# Mutating a nanobody against ribosomal RNA small subunit methyltransferase D

The target is ribosomal RNA small subunit methyltransferase D from a Gammaproteobacteria bacterium.

Target sequence: MSAMGGSMDKIIVLDLFSGSGALGLEALSRGASSAVFVEQDRGALSILRGNIELLGAWDKCMVVEDDVFHYLDGNREVFDLALADPPYGTSASVSLVSFFLQKPFARELWLEHRWGEELGTPDIARTRRYGDTALTTLAT

Starting nanobody, numbered sequentially along the chain: EVQLVESGGGLVQAGGSLRLFCAASGFISDYYLAAWLRQAPGKRREWVALIQGNGNTKYADSVKDRFTISRDNAKNTVSLQMNSLKPEDTAIYFCARLDDDRRFLWGQGTQVTVSS

The predicted pose of the binder on its target:
Amino acid sequence: MSAMGGSMDKIIVLDLFSGSGALGLEALSRGASSAVFVEQDRGALSILRGNIELLGAWDKCMVVEDDVFHYLDGNREVFDLALADPPYGTSASVSLVSFFLQKPFARELWLEHRWGEELGTPDIARTRRYGDTALTTLAT
Amino acid sequence: EVQLVESGGGLVQAGGSLRLFCAASGFISDYYLAAWLRQAPGKRREWVALIQGNGNTKYADSVKDRFTISRDNAKNTVSLQMNSLKPEDTAIYFCARLDDDRRFLWGQGTQVTVSS
């Protein structure tokens, strides 16, 4: 929809568990209008801010120092695309899928996780394998 | 197009207070995210305070318990109350608001200078 007819400047991306911001910044480089990054780790936030500055992208970015689930609970925006790479070895991936199914915060969620992880996704989810990792997409 | 204008900056002694205001020239729903950022000379722009659509607020650790972000929907303004100011709070402060077109609107910034 938004990729048709020059409406790319209205695509807003949510980067959850942002880390260095690689996912959200890549989306901006591919034409997204704006991105919100949610990250609570201070070291990662320092790197993220540095990457935004290096790319001259501050006008398109909002950095939120918060726990992802606390942020999502207070959020009323429906993003066009949410990107997430939660830390391995936690229940964050399963919790994020559950949250999305109950309260969709985006039109699509692209979730990177370990291959073979049980996420509780519905049959309409799509999963692609990349070695030991996988990308699962859910849409509303 | 809606424009944001910051005001309330100035020179203040350490320990003092200032209140910044961010006014919009047209309607912006309080449903959307609003924030204050700052940039000191030679430093990276940093997030200071954020208010979400449901009224939840978050603050950078460096300003927590000293700064308060608030929104006045009747006046279509976002404000930042800054108490117990320190010289390291010296910066240009910028307001940002997400609009209905899913773009961040930015103000021109207002200077805050805290003398020792």
């Amino acid at each position: 929809m938004s990729a048709m007819g020059g409406s790319m400047d209205k695509i807003i991306v949510l980067d959850l568990f942002s880390g260095s911001g690689a996912l959200g910044l890549e989306a901006l480089s591919r034409g997204a209008s704006s991105a919100v990054f949610v990250e609570q780790d201070r070291g990662a936030l320092s790197i993220l801010r540095g990457n935004i500055e290096l790319l001259g992208a501050w006008d398109k970015c909002m950095v939120v120092e918060d726990d992802v689930f606390h942020y999502l609970d207070g959020n009323r925006e429906v993003f066009d695309l949410a990107l997430a790479d939660p830390p391995y070895g936690t229940s964050a991936s399963v919790s994020l899928v559950s949250f999305f199914l109950q309260k969709p915060f985006a039109r699509e969620l692209w979730l990177e996780h370990r291959w073979g992880e049980e996420l509780g996704t519905p049959d309409i989810a799509r999963t692609r394998r990349y070695g030991d990792t996988a990308l699962t997409t859910l849409a509303t | 197009e809606v424009q944001l204008v910051e005001s309330g900056g100035g020179l203040v002694q350490a320990g003092g207070s200032l209140r910044l205001f961010c006014a919009a020239s047209g309607f912006i729903s309080d449903y959307y995210l609003a924030a204050w950022l700052r940039q000191a000379p030679g430093k990276r722009r940093e997030w200071v305070a954020l208010i979400q659509g449901n009224g939840n607020t978050k603050y950078a650790d460096s300003v927590k318990d000293r700064f308060t972000i608030s929104r006045d929907n009747a006046k279509n303004t976002v404000s930042l109350q800054m108490n117990s100011l320190k010289p390291e709070d010296t910066a240009i402060y910028f307001c940002a608001r997400l609009d209905d077109d899913r773009r961040f609107l930015w103000g021109q910034g207002t200077q805050v200078t805290v003398s020792s």

All structures and binding outcomes here come from computation, not from measurement.

## Leu98Gln + Arg102Ile

Leu98Gln + Arg102Ile ranks far lower than the starting design and has no reliable pose. Both original CDR3 residues rest against target Ile12, and Arg102 also forms a salt bridge with target Asp80. Isoleucine cannot supply that charge and glutamine is more polar than leucine, so either mutation could be responsible.

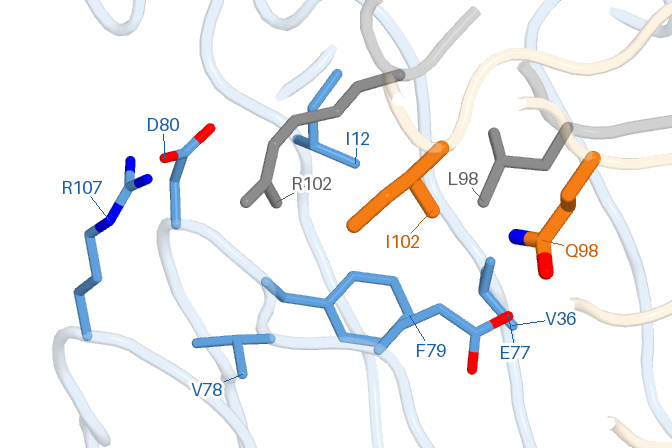
Arg102Ile and Leu98Gln near target Ile12, Glu77 and Asp80, with old side chains gray, new ones orange and target residues blue. Dashes in these pictures mark polar contacts in a single prediction; some don't hold up in repeat predictions, and the text doesn't count them.

## Asp101Glu + Arg103Val

Predicted binding is weaker with Asp101Glu + Arg103Val. Neither original CDR3 residue touches the target consistently, and the mutant's placement is uncertain, so the contacts do not explain the decline.

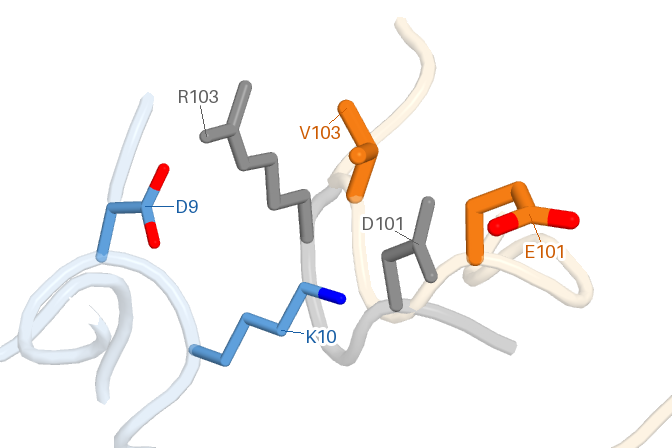
Arg103Val and Asp101Glu, overlaid on the earlier pose, near target Asp9 and Lys10.

## Asn56Ser + Lys58His

Asn56Ser + Lys58His ranks far higher and becomes the best design so far. In CDR2, Lys58 forms a salt bridge with target Asp66. His58 hydrogen-bonds to that aspartate instead and adds packing against target Val64, His70 and Tyr71. Position 56 only grazes the target either way, so the ring is the likelier, though untested, source of the gain. Framework Trp47 also picks up target Arg49 and Ile52.

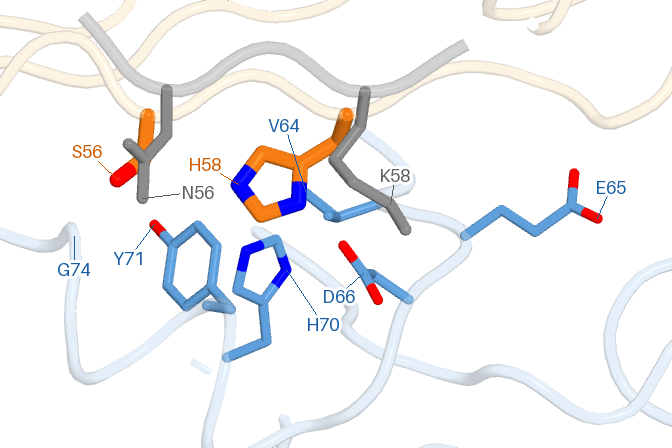
Lys58His and Asn56Ser near target Val64, Asp66, His70, Tyr71 and Gly74.

## Leu98Tyr + Arg103Gln

The calculation strongly disfavors Leu98Tyr + Arg103Gln, which yields no dependable pose. In the best design so far, Leu98 lies against target Ile12 and Arg103 pairs with target Asp9. Tyrosine may crowd the first site, while neutral glutamine cannot keep the salt bridge.

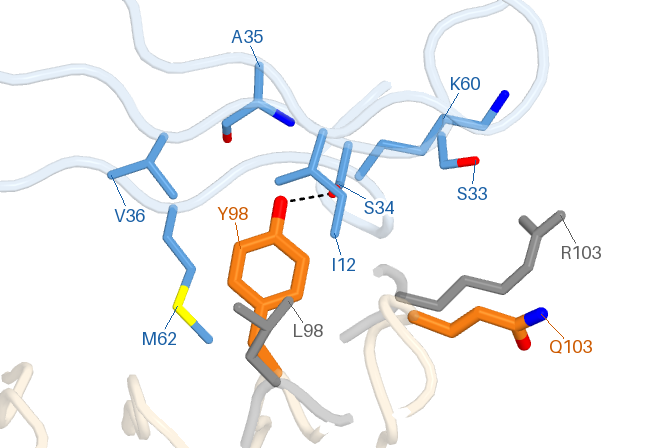
Leu98Tyr and Arg103Gln near target Ile12, Ser33, Ser34 and Met62.

## Tyr31Asn + Gly53Glu + Asn54Asp + Leu98Phe

This mutant ranks far lower and cannot be placed with confidence. Binder Tyr31, Gly53 and Asn54 all contact target Arg76, the first two through hydrogen bonds involving backbone atoms. Adding acids near an arginine sounds attractive, but a glycine site may lack room. Phe98 also adds bulk where leucine meets target Ile12, so no single cause stands out.

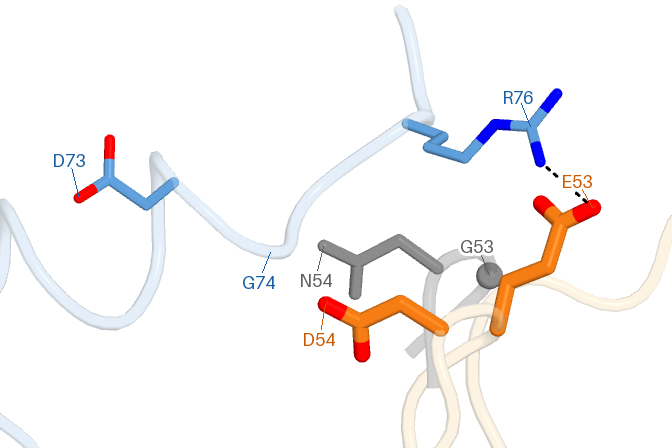
Asn54Asp and Gly53Glu near target Asp73, Gly74 and Arg76.

## Leu50Val + Phe104Tyr

Leu50Val + Phe104Tyr is computed to be unfavorable. Shortening CDR2 Leu50 shifts its contact from target Met62 to Val64, while Tyr104 keeps the phenylalanine's partners, target Ser34, Lys60, Cys61 and Met62. Thinner coverage of the methionine may matter, as may the loss of binder Arg103's salt bridge with target Asp9.

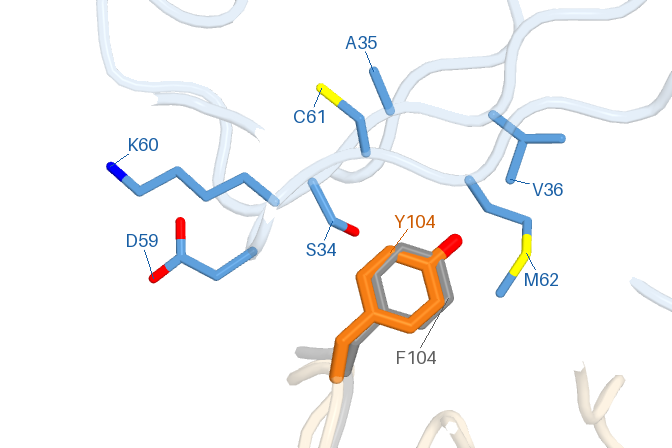
Phe104Tyr near target Ser34, Lys60, Cys61 and Met62.

## Leu33Val + Leu50Arg

Predicted binding is much weaker for Leu33Val + Leu50Arg, and no convincing pose emerges. The original leucines, in CDR1 and CDR2, both cover target Met62. Valine shortens one, and arginine brings a charge to this nonpolar patch, where it would probably be costly to bury.

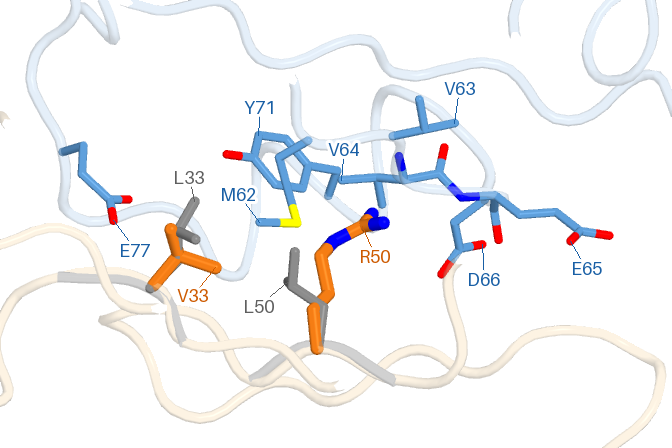
Leu50Arg and Leu33Val, overlaid on the earlier pose, near target Met62, Val64 and Glu77.

## Leu33Ile + Ser56Gln + His58Tyr + Arg103Thr

Together these mutations rank far lower. Gln56 gains hydrogen bonds to target His70, but Tyr58, though still bonded to target Asp66, lacks the histidine's packing on target His70 and Tyr71. Ile33 loses the backbone hydrogen bond to target Glu77, and Thr103 loses the salt bridge with target Asp9. New hydrogen bonds do not guarantee a better design.

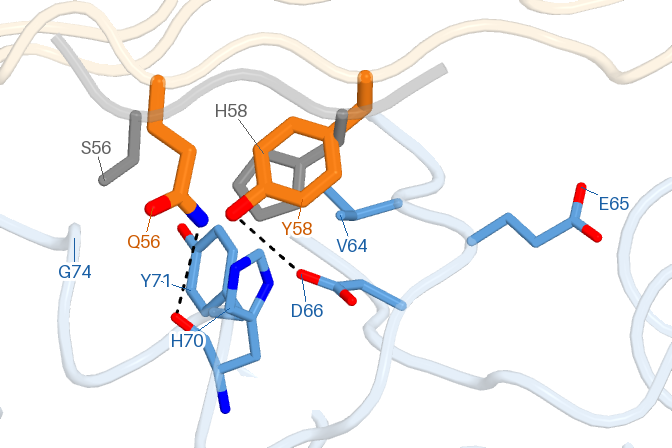
His58Tyr and Ser56Gln near target Val64, Asp66, His70 and Tyr71.

## Leu33Ile + Ala96Trp

Leu33Ile + Ala96Trp is predicted to diminish binding sharply, leaving the pose unresolved. Ala96, at the base of CDR3, only brushes target Met62, which binder Leu33 also covers. A tryptophan may simply not fit there, although its effect is not isolated.

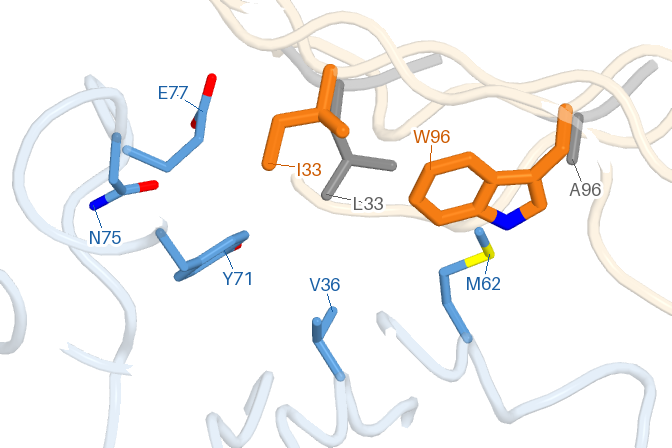
Leu33Ile and Ala96Trp near target Val36, Met62, Tyr71 and Glu77.

## Gly53Asp + His58Trp

The calculation disfavors Gly53Asp + His58Trp. Asp53 gives up the glycine's backbone hydrogen bond to target Arg76 and sits near the like charge of target Glu77. Trp58 still bonds to target Asp66 but, like tyrosine, misses target His70 and Tyr71. Binder Asp101 gains a salt bridge with target Lys10, apparently too little to compensate.

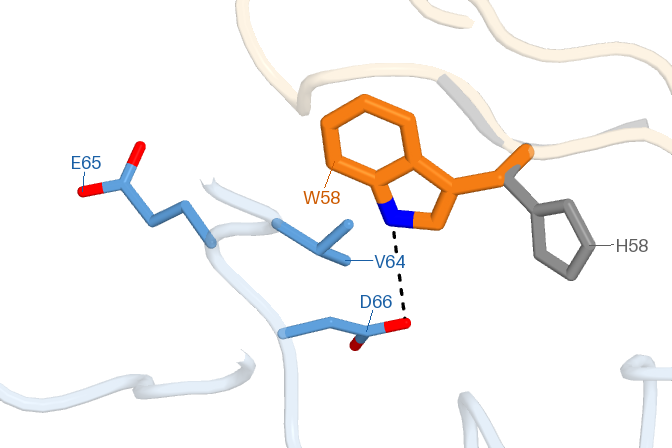
His58Trp near target Val64, Glu65 and Asp66, with the old binder overlaid on the new pose.

## Gln52Lys + Asn54Leu + His58Ser + Arg102His

This combination ranks far lower, with no trustworthy pose. It replaces Gln52, which hydrogen-bonds to the backbone of target Tyr71, along with Asn54 beside target Gly74, the His58 ring, and the arginine that pairs with target Asp80. Disturbing CDR2 and CDR3 together leaves the cause unclear.

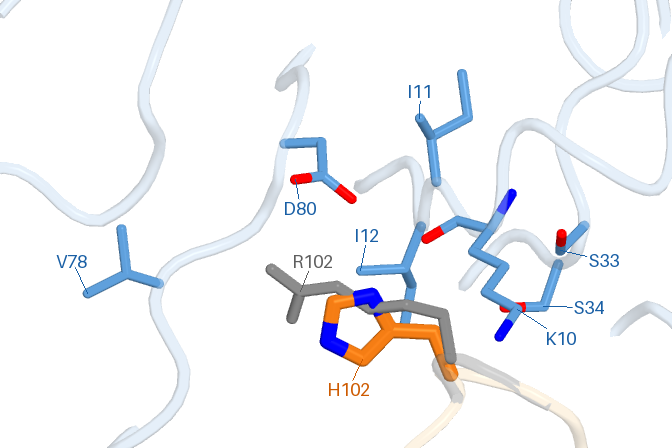
Arg102His near target Lys10, Ile12, Ser34 and Asp80.

## Tyr32Ile + Ala35Leu

Tyr32Ile + Ala35Leu is computed to be highly unfavorable, and its pose is uncertain. In CDR1, Tyr32 makes only glancing contact with target Glu77, whereas Ala35 sits against target Met62. A leucine could overfill the space that the small methyl group occupies.

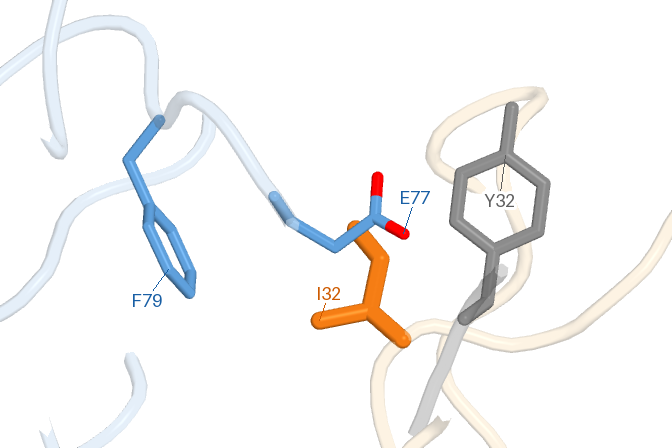
Tyr32Ile near target Glu77 and Phe79.

## Tyr32Arg + Leu33Ile

Tyr32Arg + Leu33Ile is predicted to boost binding and becomes the best design so far. Arg32 turns a marginal contact with target Glu77 into a salt bridge, and binder Leu98 now packs against that glutamate too. Ile33 touches target Met62 more lightly than leucine and appears in two earlier low-ranking mutants, so the new charge pair is the more plausible benefit. The gain comes despite binder Arg103 losing target Asp9.

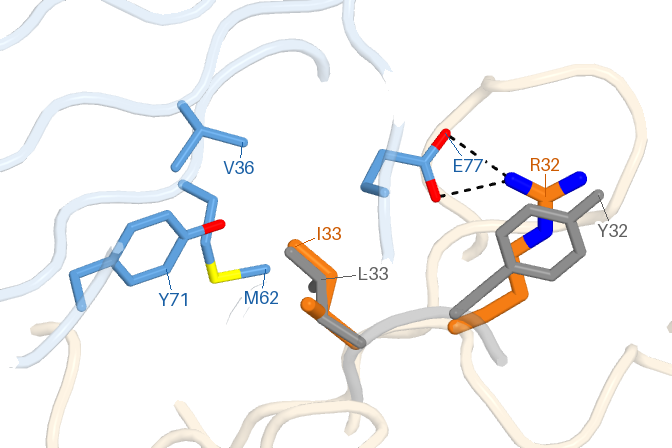
Leu33Ile and Tyr32Arg near target Val36, Met62, Tyr71 and Glu77.

## Leu50Ile + Gly53Glu + Tyr59His + Phe104Trp

Predicted binding is far weaker for this mutant, which finds no reliable pose. Leu50 and Phe104 both press on target Met62, and different branching or a larger ring could spoil that fit. Glu53 again puts an acid in place of glycine, while the original Tyr59 scarcely reaches target Glu65.

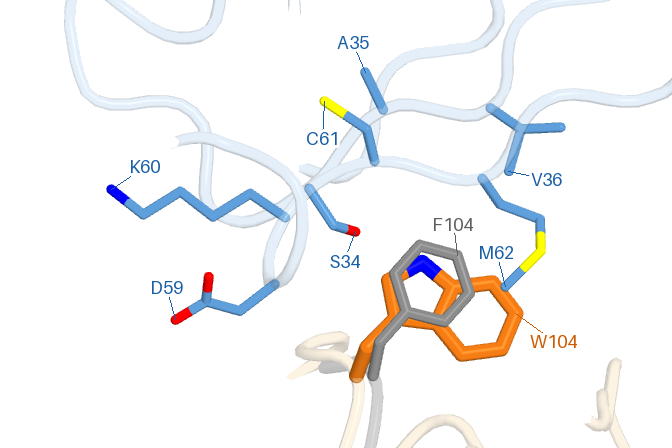
Phe104Trp near target Ser34, Lys60, Cys61 and Met62.

## Ile33Thr + Ser56Ile + Tyr59His + Arg102Lys

These mutations rank far lower than the best design so far. Lys102 keeps the salt bridge with target Asp80 but loses arginine's links to target Glu77 and the Val78 backbone, suggesting that charge alone is insufficient. Thr33 and Ile56 gain packing on target Met62 and Gly74, respectively, yet His59 makes no lasting contact and binder His58 loses target His70 and Tyr71.

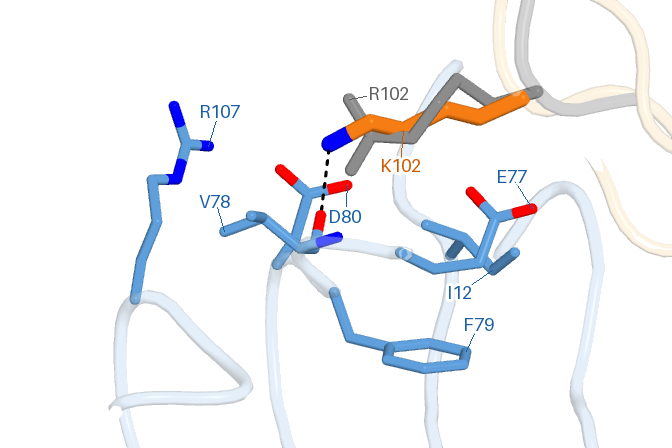
Arg102Lys near target Ile12, Glu77, Val78 and Asp80.

## Asp30Ser + Asn54Gly + Ser56Thr + Asp99Thr

The calculation favors this mutant, which becomes the best design so far. Thr56 rests on target Gly74, which serine only grazes, while Gly54 gives up most of the asparagine's contact. Positions 30 and 99 have no consistent partner before or after. Removing their acids might suit an acidic target, but the contacts do not single out a cause.

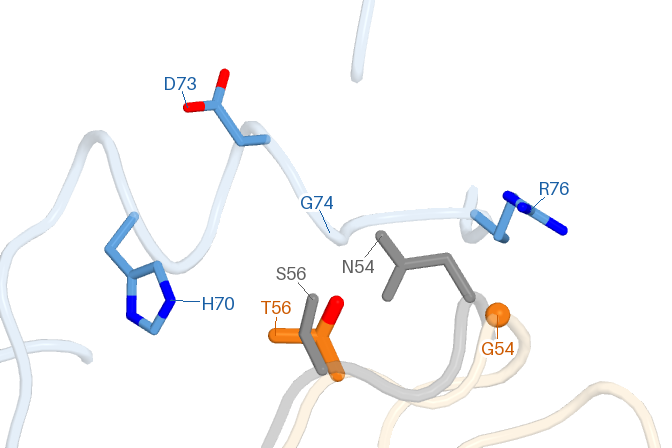
Asn54Gly and Ser56Thr near target His70, Asp73, Gly74 and Arg76.

## Gln52Thr + Asp101Asn

Gln52Thr + Asp101Asn ranks far lower. The shorter Thr52 hydrogen-bonds to the backbone of target Gly74 rather than Tyr71, while binder Thr56 and His58 lose target Gly74 and His70, respectively. Asn101 drops only a faint contact with target Lys10, so glutamine's reach may be what holds CDR2 in place.

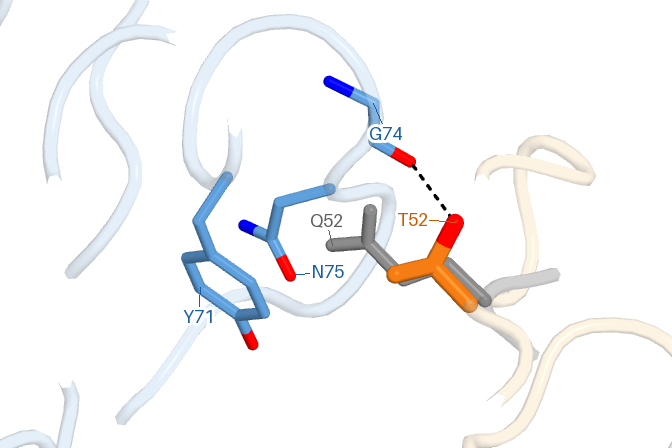
Gln52Thr near target Tyr71, Gly74 and Asn75.

## Arg102Glu + Phe104Tyr

Arg102Glu + Phe104Tyr is strongly disfavored by the calculation and gives no credible pose. Glutamate replaces the partner of target Asp80 with a like charge, which probably repels it. Tyr104 adds a hydroxyl where phenylalanine meets target Ser34 and Met62, and may contribute as well.

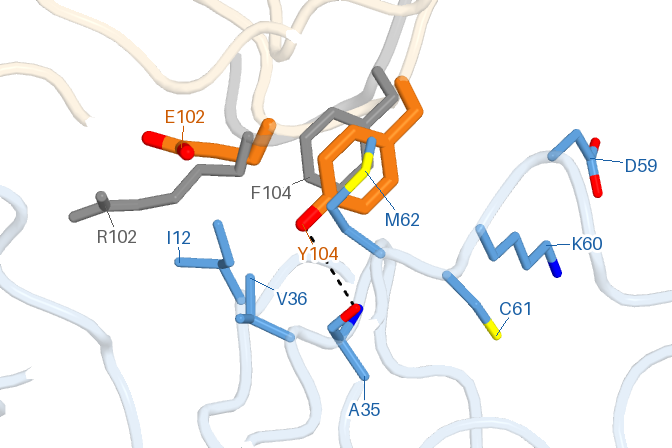
Phe104Tyr and Arg102Glu near target Ile12, Val36, Lys60 and Met62.

## The final design and the target's preferences

The best design overall carries Asp30Ser + Tyr32Arg + Leu33Ile + Asn54Gly + Asn56Thr + Lys58His + Asp99Thr. It ranks far higher than the start, and its predicted interface is confident.

Final sequence: EVQLVESGGGLVQAGGSLRLFCAASGFISSYRIAAWLRQAPGKRREWVALIQGGGTTHYADSVKDRFTISRDNAKNTVSLQMNSLKPEDTAIYFCARLTDDRRFLWGQGTQVTVSS

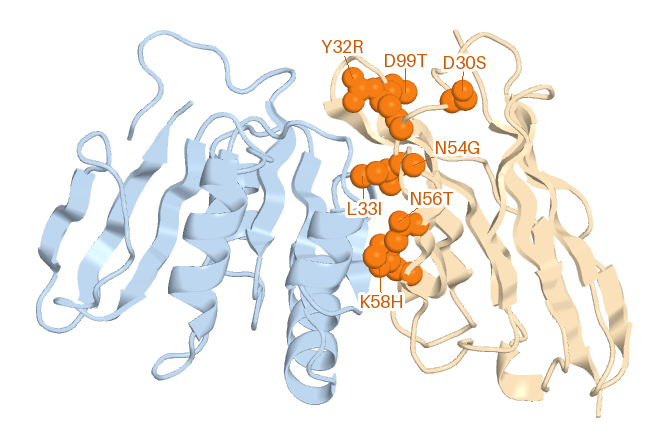
The whole final complex, with the target pale blue, the binder pale orange and side chains that differ from the start as orange spheres.

Because the mutations always come in groups, each preference is an inference. The predictions favor arginines at binder positions 32 and 102, facing target Glu77 and Asp80. In CDR2 they favor Gln52 reaching the target Tyr71 backbone, a compact Thr56 on target Gly74, and His58, which both bonds to target Asp66 and packs against target Val64, His70 and Tyr71.

Target Met62 appears to suit closely fitted nonpolar side chains, namely Ala35, Leu50 and Phe104, while Leu98 covers target Ile12. The unmutated framework adds broad packing through Trp47 and Trp106, and its Arg45 and Asp61 form salt bridges with target Glu53 and Arg42.

The predictions disfavor mutants that add bulk at binder positions 35, 96, 98 or 104, put an acid at 53, or replace Leu50, Gln52, His58 or Arg102.